Researcher: The target is the phosphohistidine phosphatase SixA, from an unclassified Candidatus Omnitrophota bacterium: MKLYLMRHGDAVGPHEDPDRSLSAQGKLDVGKIAQFLKRARVQASEIFHSDKKRAKETAILVKSLINLPAKLTQRDCLGPDDPIDMIFNELTDRQEDLLIVGHLPFLPRLISKLVVGEEDKHVISLGTGTVVAMYRDASRHWQIVWVVSPELA

The starting binder is a nanobody: QVQLVESGGGLVQAGGSLRLSCAASRRIFIIYYMAWFRQAPGKEREFVAKINWGEDDATYGDSVKGRFTISRDKGKNTVYLQMDSLKPEDTAVYYCAAKTKYSPSTEESAYAYWGQGTQVTVSS

Co-folded model of the target and the binder:
Amino acid sequence: MKLYLMRHGDAVGPHEDPDRSLSAQGKLDVGKIAQFLKRARVQASEIFHSDKKRAKETAILVKSLINLPAKLTQRDCLGPDDPIDMIFNELTDRQEDLLIVGHLPFLPRLISKLVVGEEDKHVISLGTGTVVAMYRDASRHWQIVWVVSPELA
Amino acid sequence: QVQLVESGGGLVQAGGSLRLSCAASRRIFIIYYMAWFRQAPGKEREFVAKINWGEDDATYGDSVKGRFTISRDKGKNTVYLQMDSLKPEDTAVYYCAAKTKYSPSTEESAYAYWGQGTQVTVSS
């Protein structure tokens, strides 16, 4: 099973927009990473995103720019400070490939738990717009396949 | 070893402004949250503001909302508290705190690093 974890694009400050929409740079970065995802032939049946506008806008842009026939699903368990347990348990037996658009520190906590079995190991650093590709093998072991940031794409 | 150092405290007239700073005396390898707490004489320590270091999301206590602004400079490993429209009731020792461990907890007991505090006194 393939899992793609993406941190949302850069967002404007709360003074500019209380809802923290994507900045102009955030949209450009998401565009760069979307072109990489298209070249890499990334596929997913569903895209989960948090209720935050910056995550929703990122998910919409990625789906549109790579013409991904995935269902967009908002999840209320993907906030920056939310417990990872619901998503971690769901991913244990999920068969369909998935893209999740989320936040710090949620995504690093989830990756740490998947890879090393504990959520408090500092195994990865994620800038805005960065995508982590992961694979669950037949033995239920999770591996990081690649990590790409917008500046590398 | 991490040490947090507050600065910018002092005496100010009611209606005035102060800006507090809190810097790591050594580089903190990973910061997830930084916060300001305060303790007035004879009272329990009270939450003032916190910032999600990576997401730049701020949360404020009800008594300071609209008057105080928390911000951060990632390059300097520094958090700031801009305090405007100060009242005598804001008189307290202000403490900086940092959370470097993943945790869903919002309680102050989850903050592992604390500064020594800086006195803010607001005269009427």

What is the site like?

Modeller: All structures here are computed, and each effect reflects a prediction model's rating of the interface, not a measurement. Numbering is sequential, not by an antibody scheme. The nanobody's CDR2 places E55 and D57 at a basic pocket formed by target R7, H8, R20, R54 and H103. CDR1 meets target D81, P105 and H122, while CDR3 reaches target R109.

Researcher: What does D57N/P104I do to the nanobody?

Modeller: It is predicted to be strongly deleterious. Binder D57 forms salt bridges with target R20 and R54, while binder P104 has no stable contact. The variant cannot be placed reliably. Losing the charge is a plausible cause, though the two substitutions are not separated.

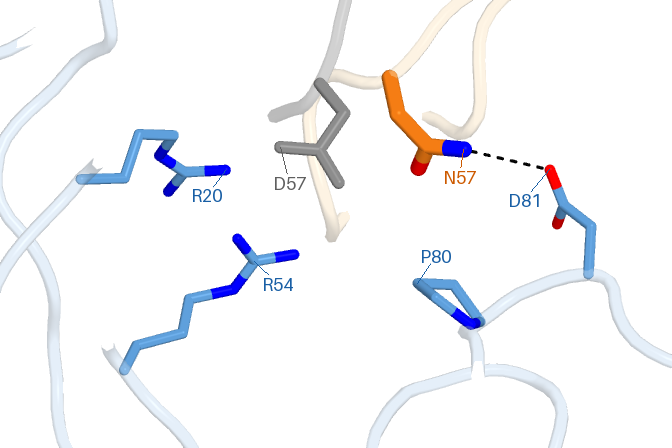
D57N near target R20, R54, P80 and D81, with the old side chain gray, the new one orange and target residues blue. The close-ups each come from a single predicted structure, whose polar contacts are dashed; some don't hold up in repeat predictions, and the text doesn't count them.

Researcher: And K101R/S109G?

Modeller: It is predicted to be neutral. Binder K101 grazes target D120, and arginine only brushes D120 and H122. Binder position 109 makes no lasting contact as either serine or glycine.

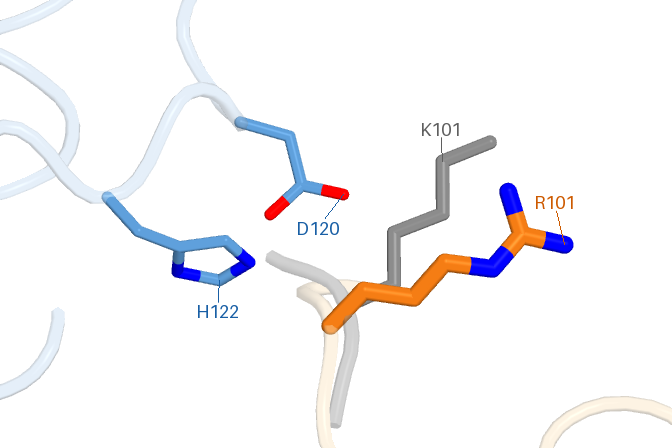
K101R beside target D120 and H122.

Researcher: What about G54D/D57G in CDR2?

Modeller: It is predicted to bind worse. Binder D54 rests against target L104 but lacks glycine's backbone hydrogen bond to target R7, and G57 gives up both salt bridges. Net charge is unchanged, which suggests that the placement of an acid matters.

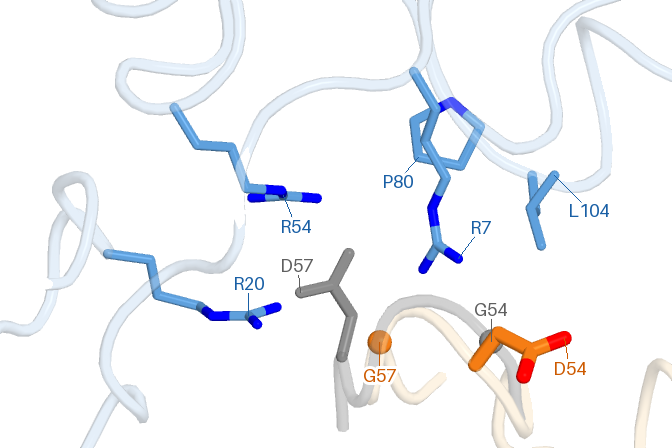
G54D/D57G with target R7, R20, R54 and L104.

Researcher: How does E55Q/D57W fare?

Modeller: It scores far below the starting design. Binder E55 pairs with target R7 and R54 and hydrogen-bonds to H8 and H103. The variant removes its charge along with that of D57, and no dependable binding mode emerges. The arginine-rich pocket probably needs carboxylates, though tryptophan's bulk could also contribute.

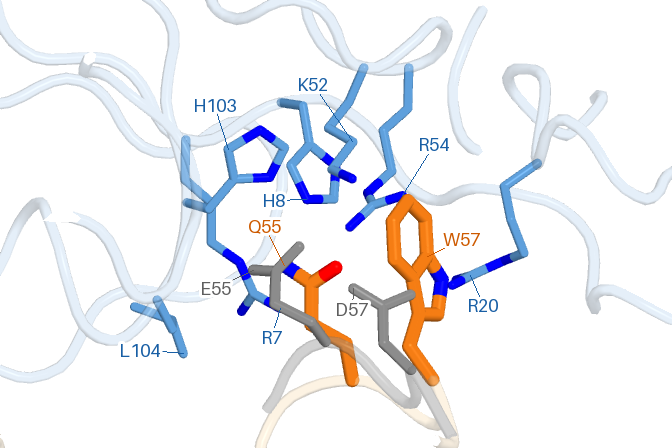
E55Q/D57W laid onto the earlier design's pose, with target R7, H8, R20, R54 and H103.

Researcher: What does K101R do alone?

Modeller: It is predicted to be harmless, with no gain. Lysine's glancing contact with target D120 gives way to no consistent contact, so there seems little to lose.

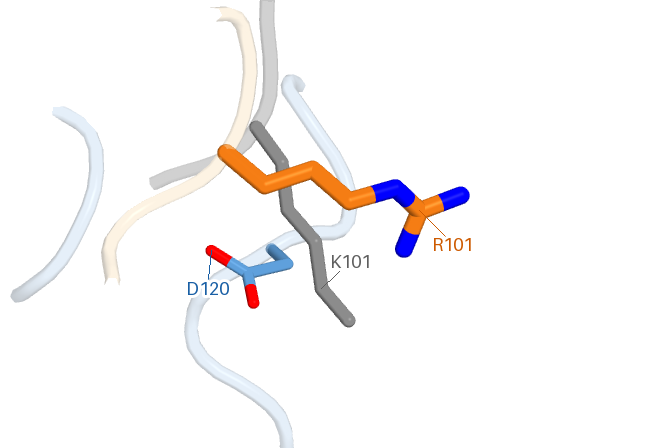
K101R near target D120.

Researcher: And Y32F in CDR1?

Modeller: It scores about level with the starting design. Phenylalanine loses the hydrogen bond to target H122, but its ring still lies against target P105 and H122. The hydroxyl therefore appears dispensable.

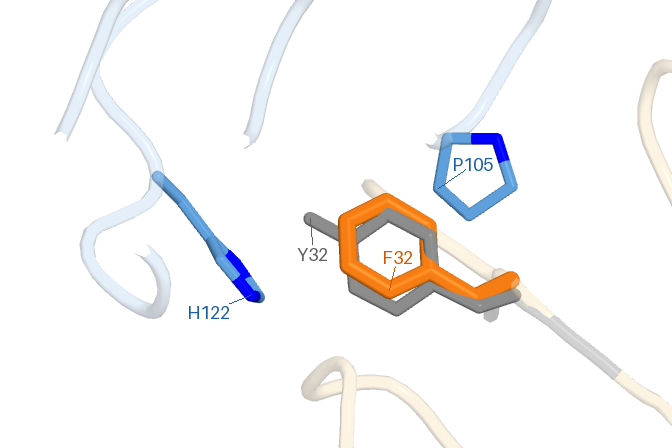
Y32F with target P105 and H122.

Researcher: What happens with I30N/Y102V?

Modeller: The predicted effect is neutral, so the starting sequence remains the working design. Binder N30 only skims target H122, where isoleucine packed. V102 keeps tyrosine's contact with target R109 and adds D120. Elsewhere, binder D56 meets target P14, and binder P104 meets target D81 and R109. Gains and losses may cancel.

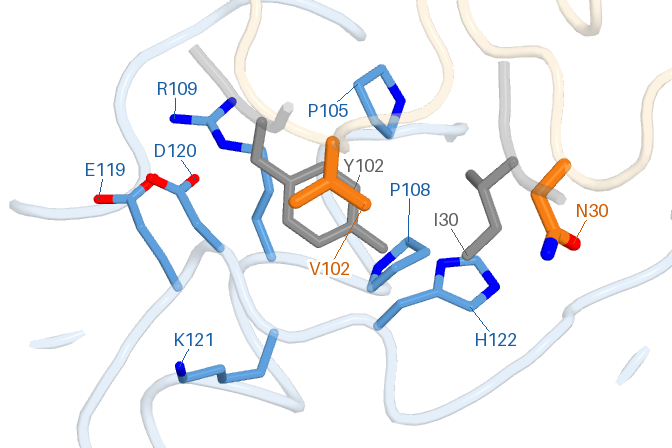
I30N/Y102V with target P105, R109, D120 and H122.

Researcher: And I30R/G54P?

Modeller: It is predicted to be beneficial and becomes the working design. Binder R30 lies against target H122, as isoleucine did. P54 retains the backbone hydrogen bond to target R7 and adds packing against L104. New hydrogen bonds link binder N52 to target D81 and the binder D56 backbone to target R20, while binder Y102 reaches target H122. Proline may steady the loop beside E55, but neither substitution can be credited alone.

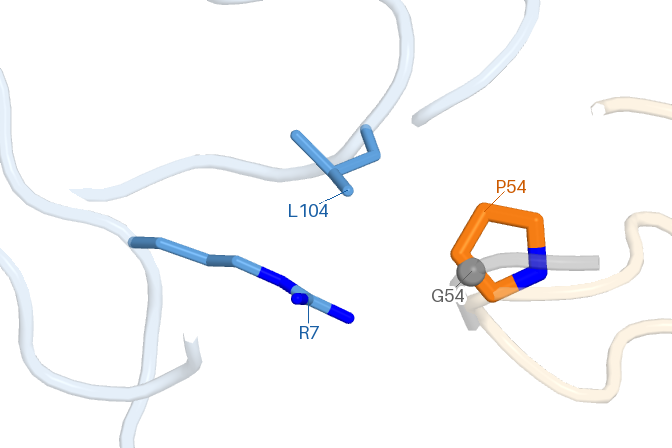
G54P beside target R7 and L104.

Researcher: What does Y102V do on this background?

Modeller: It is less likely to bind, by the model. Binder Y102 now spreads across target P105, P108, R109, E119, D120 and H122, and the shorter valine misses P108 and E119. Its earlier tolerance may reflect tyrosine's smaller role in the starting design, or the accompanying substitution.

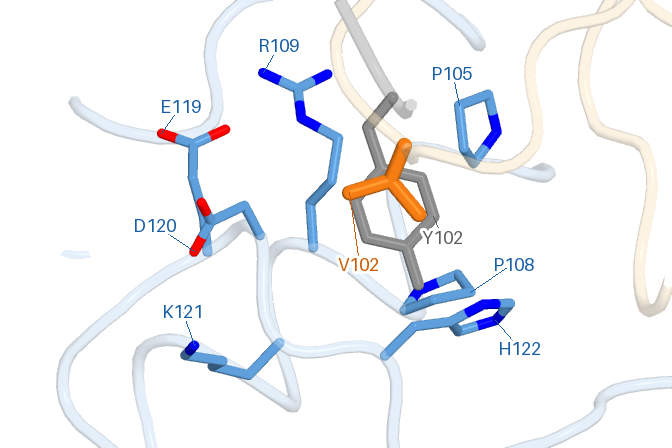
Y102V with target P105, P108, R109, E119, D120 and H122.

Researcher: How about Y32K/D56N?

Modeller: It is predicted to be very harmful. Binder Y32 covers target P105 and H122, whereas lysine hardly reaches H122. N56 keeps the backbone hydrogen bond to target R20 but loses contact with P14. Since phenylalanine is tolerated at position 32, losing the ring is a reasonable suspect, though D56N may share the blame.

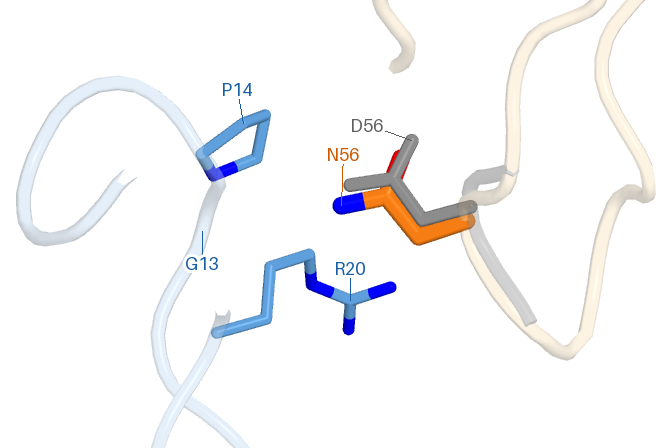
D56N near target G13, P14 and R20.

Researcher: And Y102M?

Modeller: It is predicted to bind better and joins I30R/G54P in the working design. Methionine keeps tyrosine's contacts except target E119, and its backbone gains a hydrogen bond to target D120. Binder K101 also settles against D120. A long, flexible, nonpolar side chain may let the backbone approach while still reaching target P108, which valine does not.

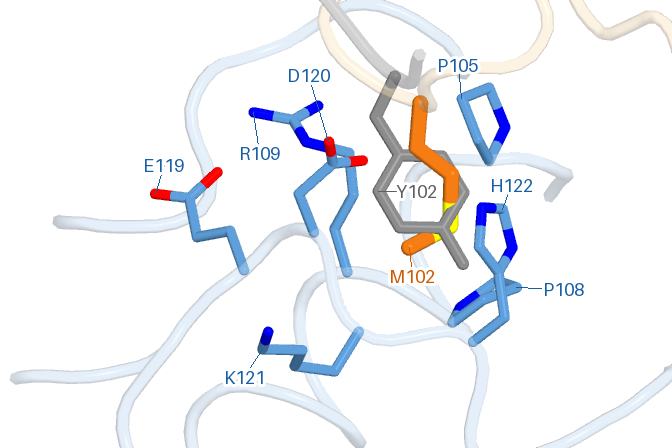
Y102M with target P105, P108, R109, E119, D120 and H122.

Researcher: What about Y33E/K101Q?

Modeller: It scores far below the working design. Binder Y33 hydrogen-bonds to target D81 and packs against D81 and P105, while K101 contacts target D120. The variant's placement is too uncertain to describe new contacts. Replacing a ring with an acid beside D81 could cost packing and add repulsion, but that effect is not isolated.

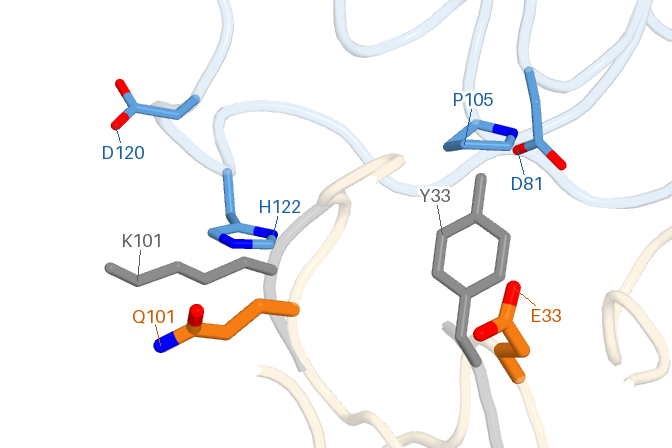
Y33E/K101Q with target D81, P105, D120 and H122.

Researcher: How does Y32L/D56T fare?

Modeller: It is predicted to be deleterious. Leucine holds onto target H122 but loses P105. T56 trades contact with target P14 for a hydrogen bond to R20, and binder K101 loses its packing against target D120. This again fits a preference for a ring at 32, although position 56 again changes with it.

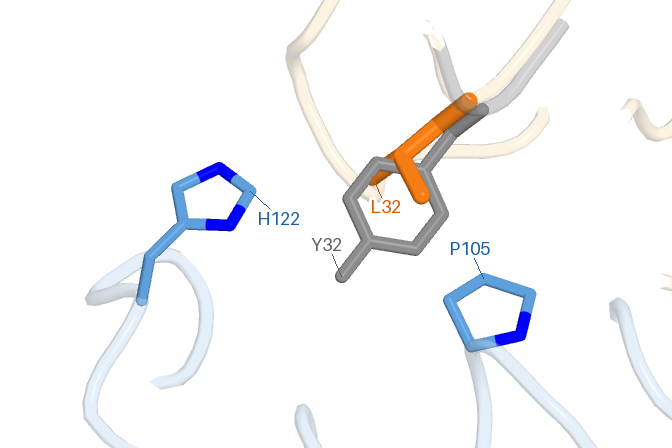
Y32L beside target P105 and H122.

Researcher: And K101S?

Modeller: It is predicted to be neutral and is not carried forward. Serine only brushes target D120 and H122, so lysine's packing against D120 apparently contributes little.

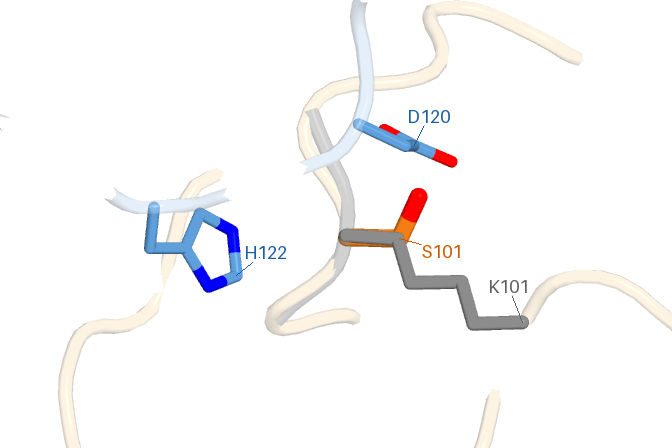
K101S near target D120 and H122.

Researcher: What does F29G/K50R do?

Modeller: It is predicted to be helpful, and both substitutions enter the working design. Binder position 29 has no persistent target contact before or after. R50 forms a salt bridge with target D81, as K50 does in the preceding design, and binder R30 stops packing against target H122. Arginine may offer better pairing geometry, but the contacts do not explain the gain.

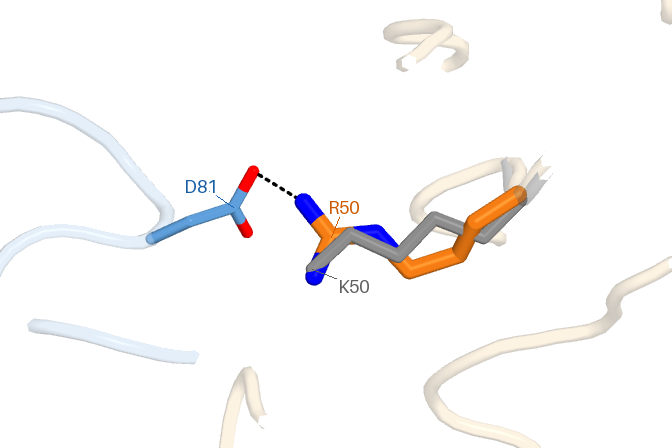
K50R beside target D81.

Researcher: Which design is best overall?

Modeller: The one carrying F29G/I30R/K50R/G54P/Y102M, which is predicted to bind far better than the start, with a confidently modelled interface: QVQLVESGGGLVQAGGSLRLSCAASRRIGRIYYMAWFRQAPGKEREFVARINWPEDDATYGDSVKGRFTISRDKGKNTVYLQMDSLKPEDTAVYYCAAKTKMSPSTEESAYAYWGQGTQVTVSS

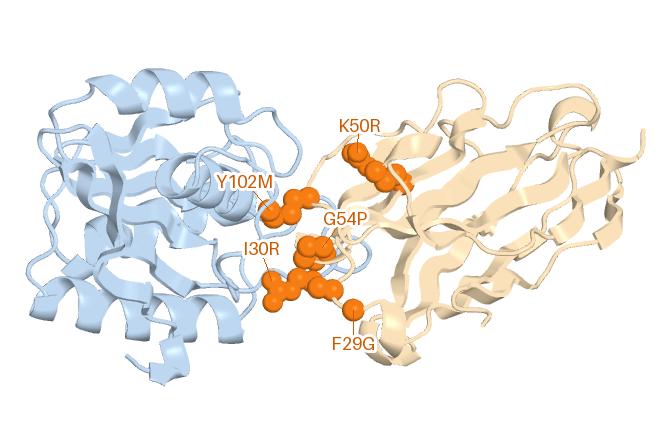
The whole final complex, with the target pale blue, the binder pale orange and side chains that differ from the start as orange spheres.

Researcher: So what does this target want from a binder?

Modeller: The predictions favor acids at binder positions 55 and 57, facing target R7, R20 and R54. Next to them, proline at 54 keeps the backbone bond to target R7 and adds nonpolar contact with L104. Target D81 is met by hydrogen-bond donors and a positive charge, supplied by binder Y33, N52 and R50. The evidence for these choices comes from contacts and paired substitutions, so individual contributions remain uncertain. The same holds for binder G29 and for R30, which ends up hydrogen-bonded to target S125.

Over target P105 and H122, the predictions favor an aromatic ring at binder 32, with or without a hydroxyl. At binder 102 they favor methionine, which also spans target P108, R109 and D120. Binder 101 tolerates arginine or serine where tried, although its lysine forms a salt bridge with target D120 in the final model.

The modelled results argue against stripping the CDR2 acids, placing an acid opposite target D81, giving up the ring at 32, or shortening 102 to valine once it covers that wider surface.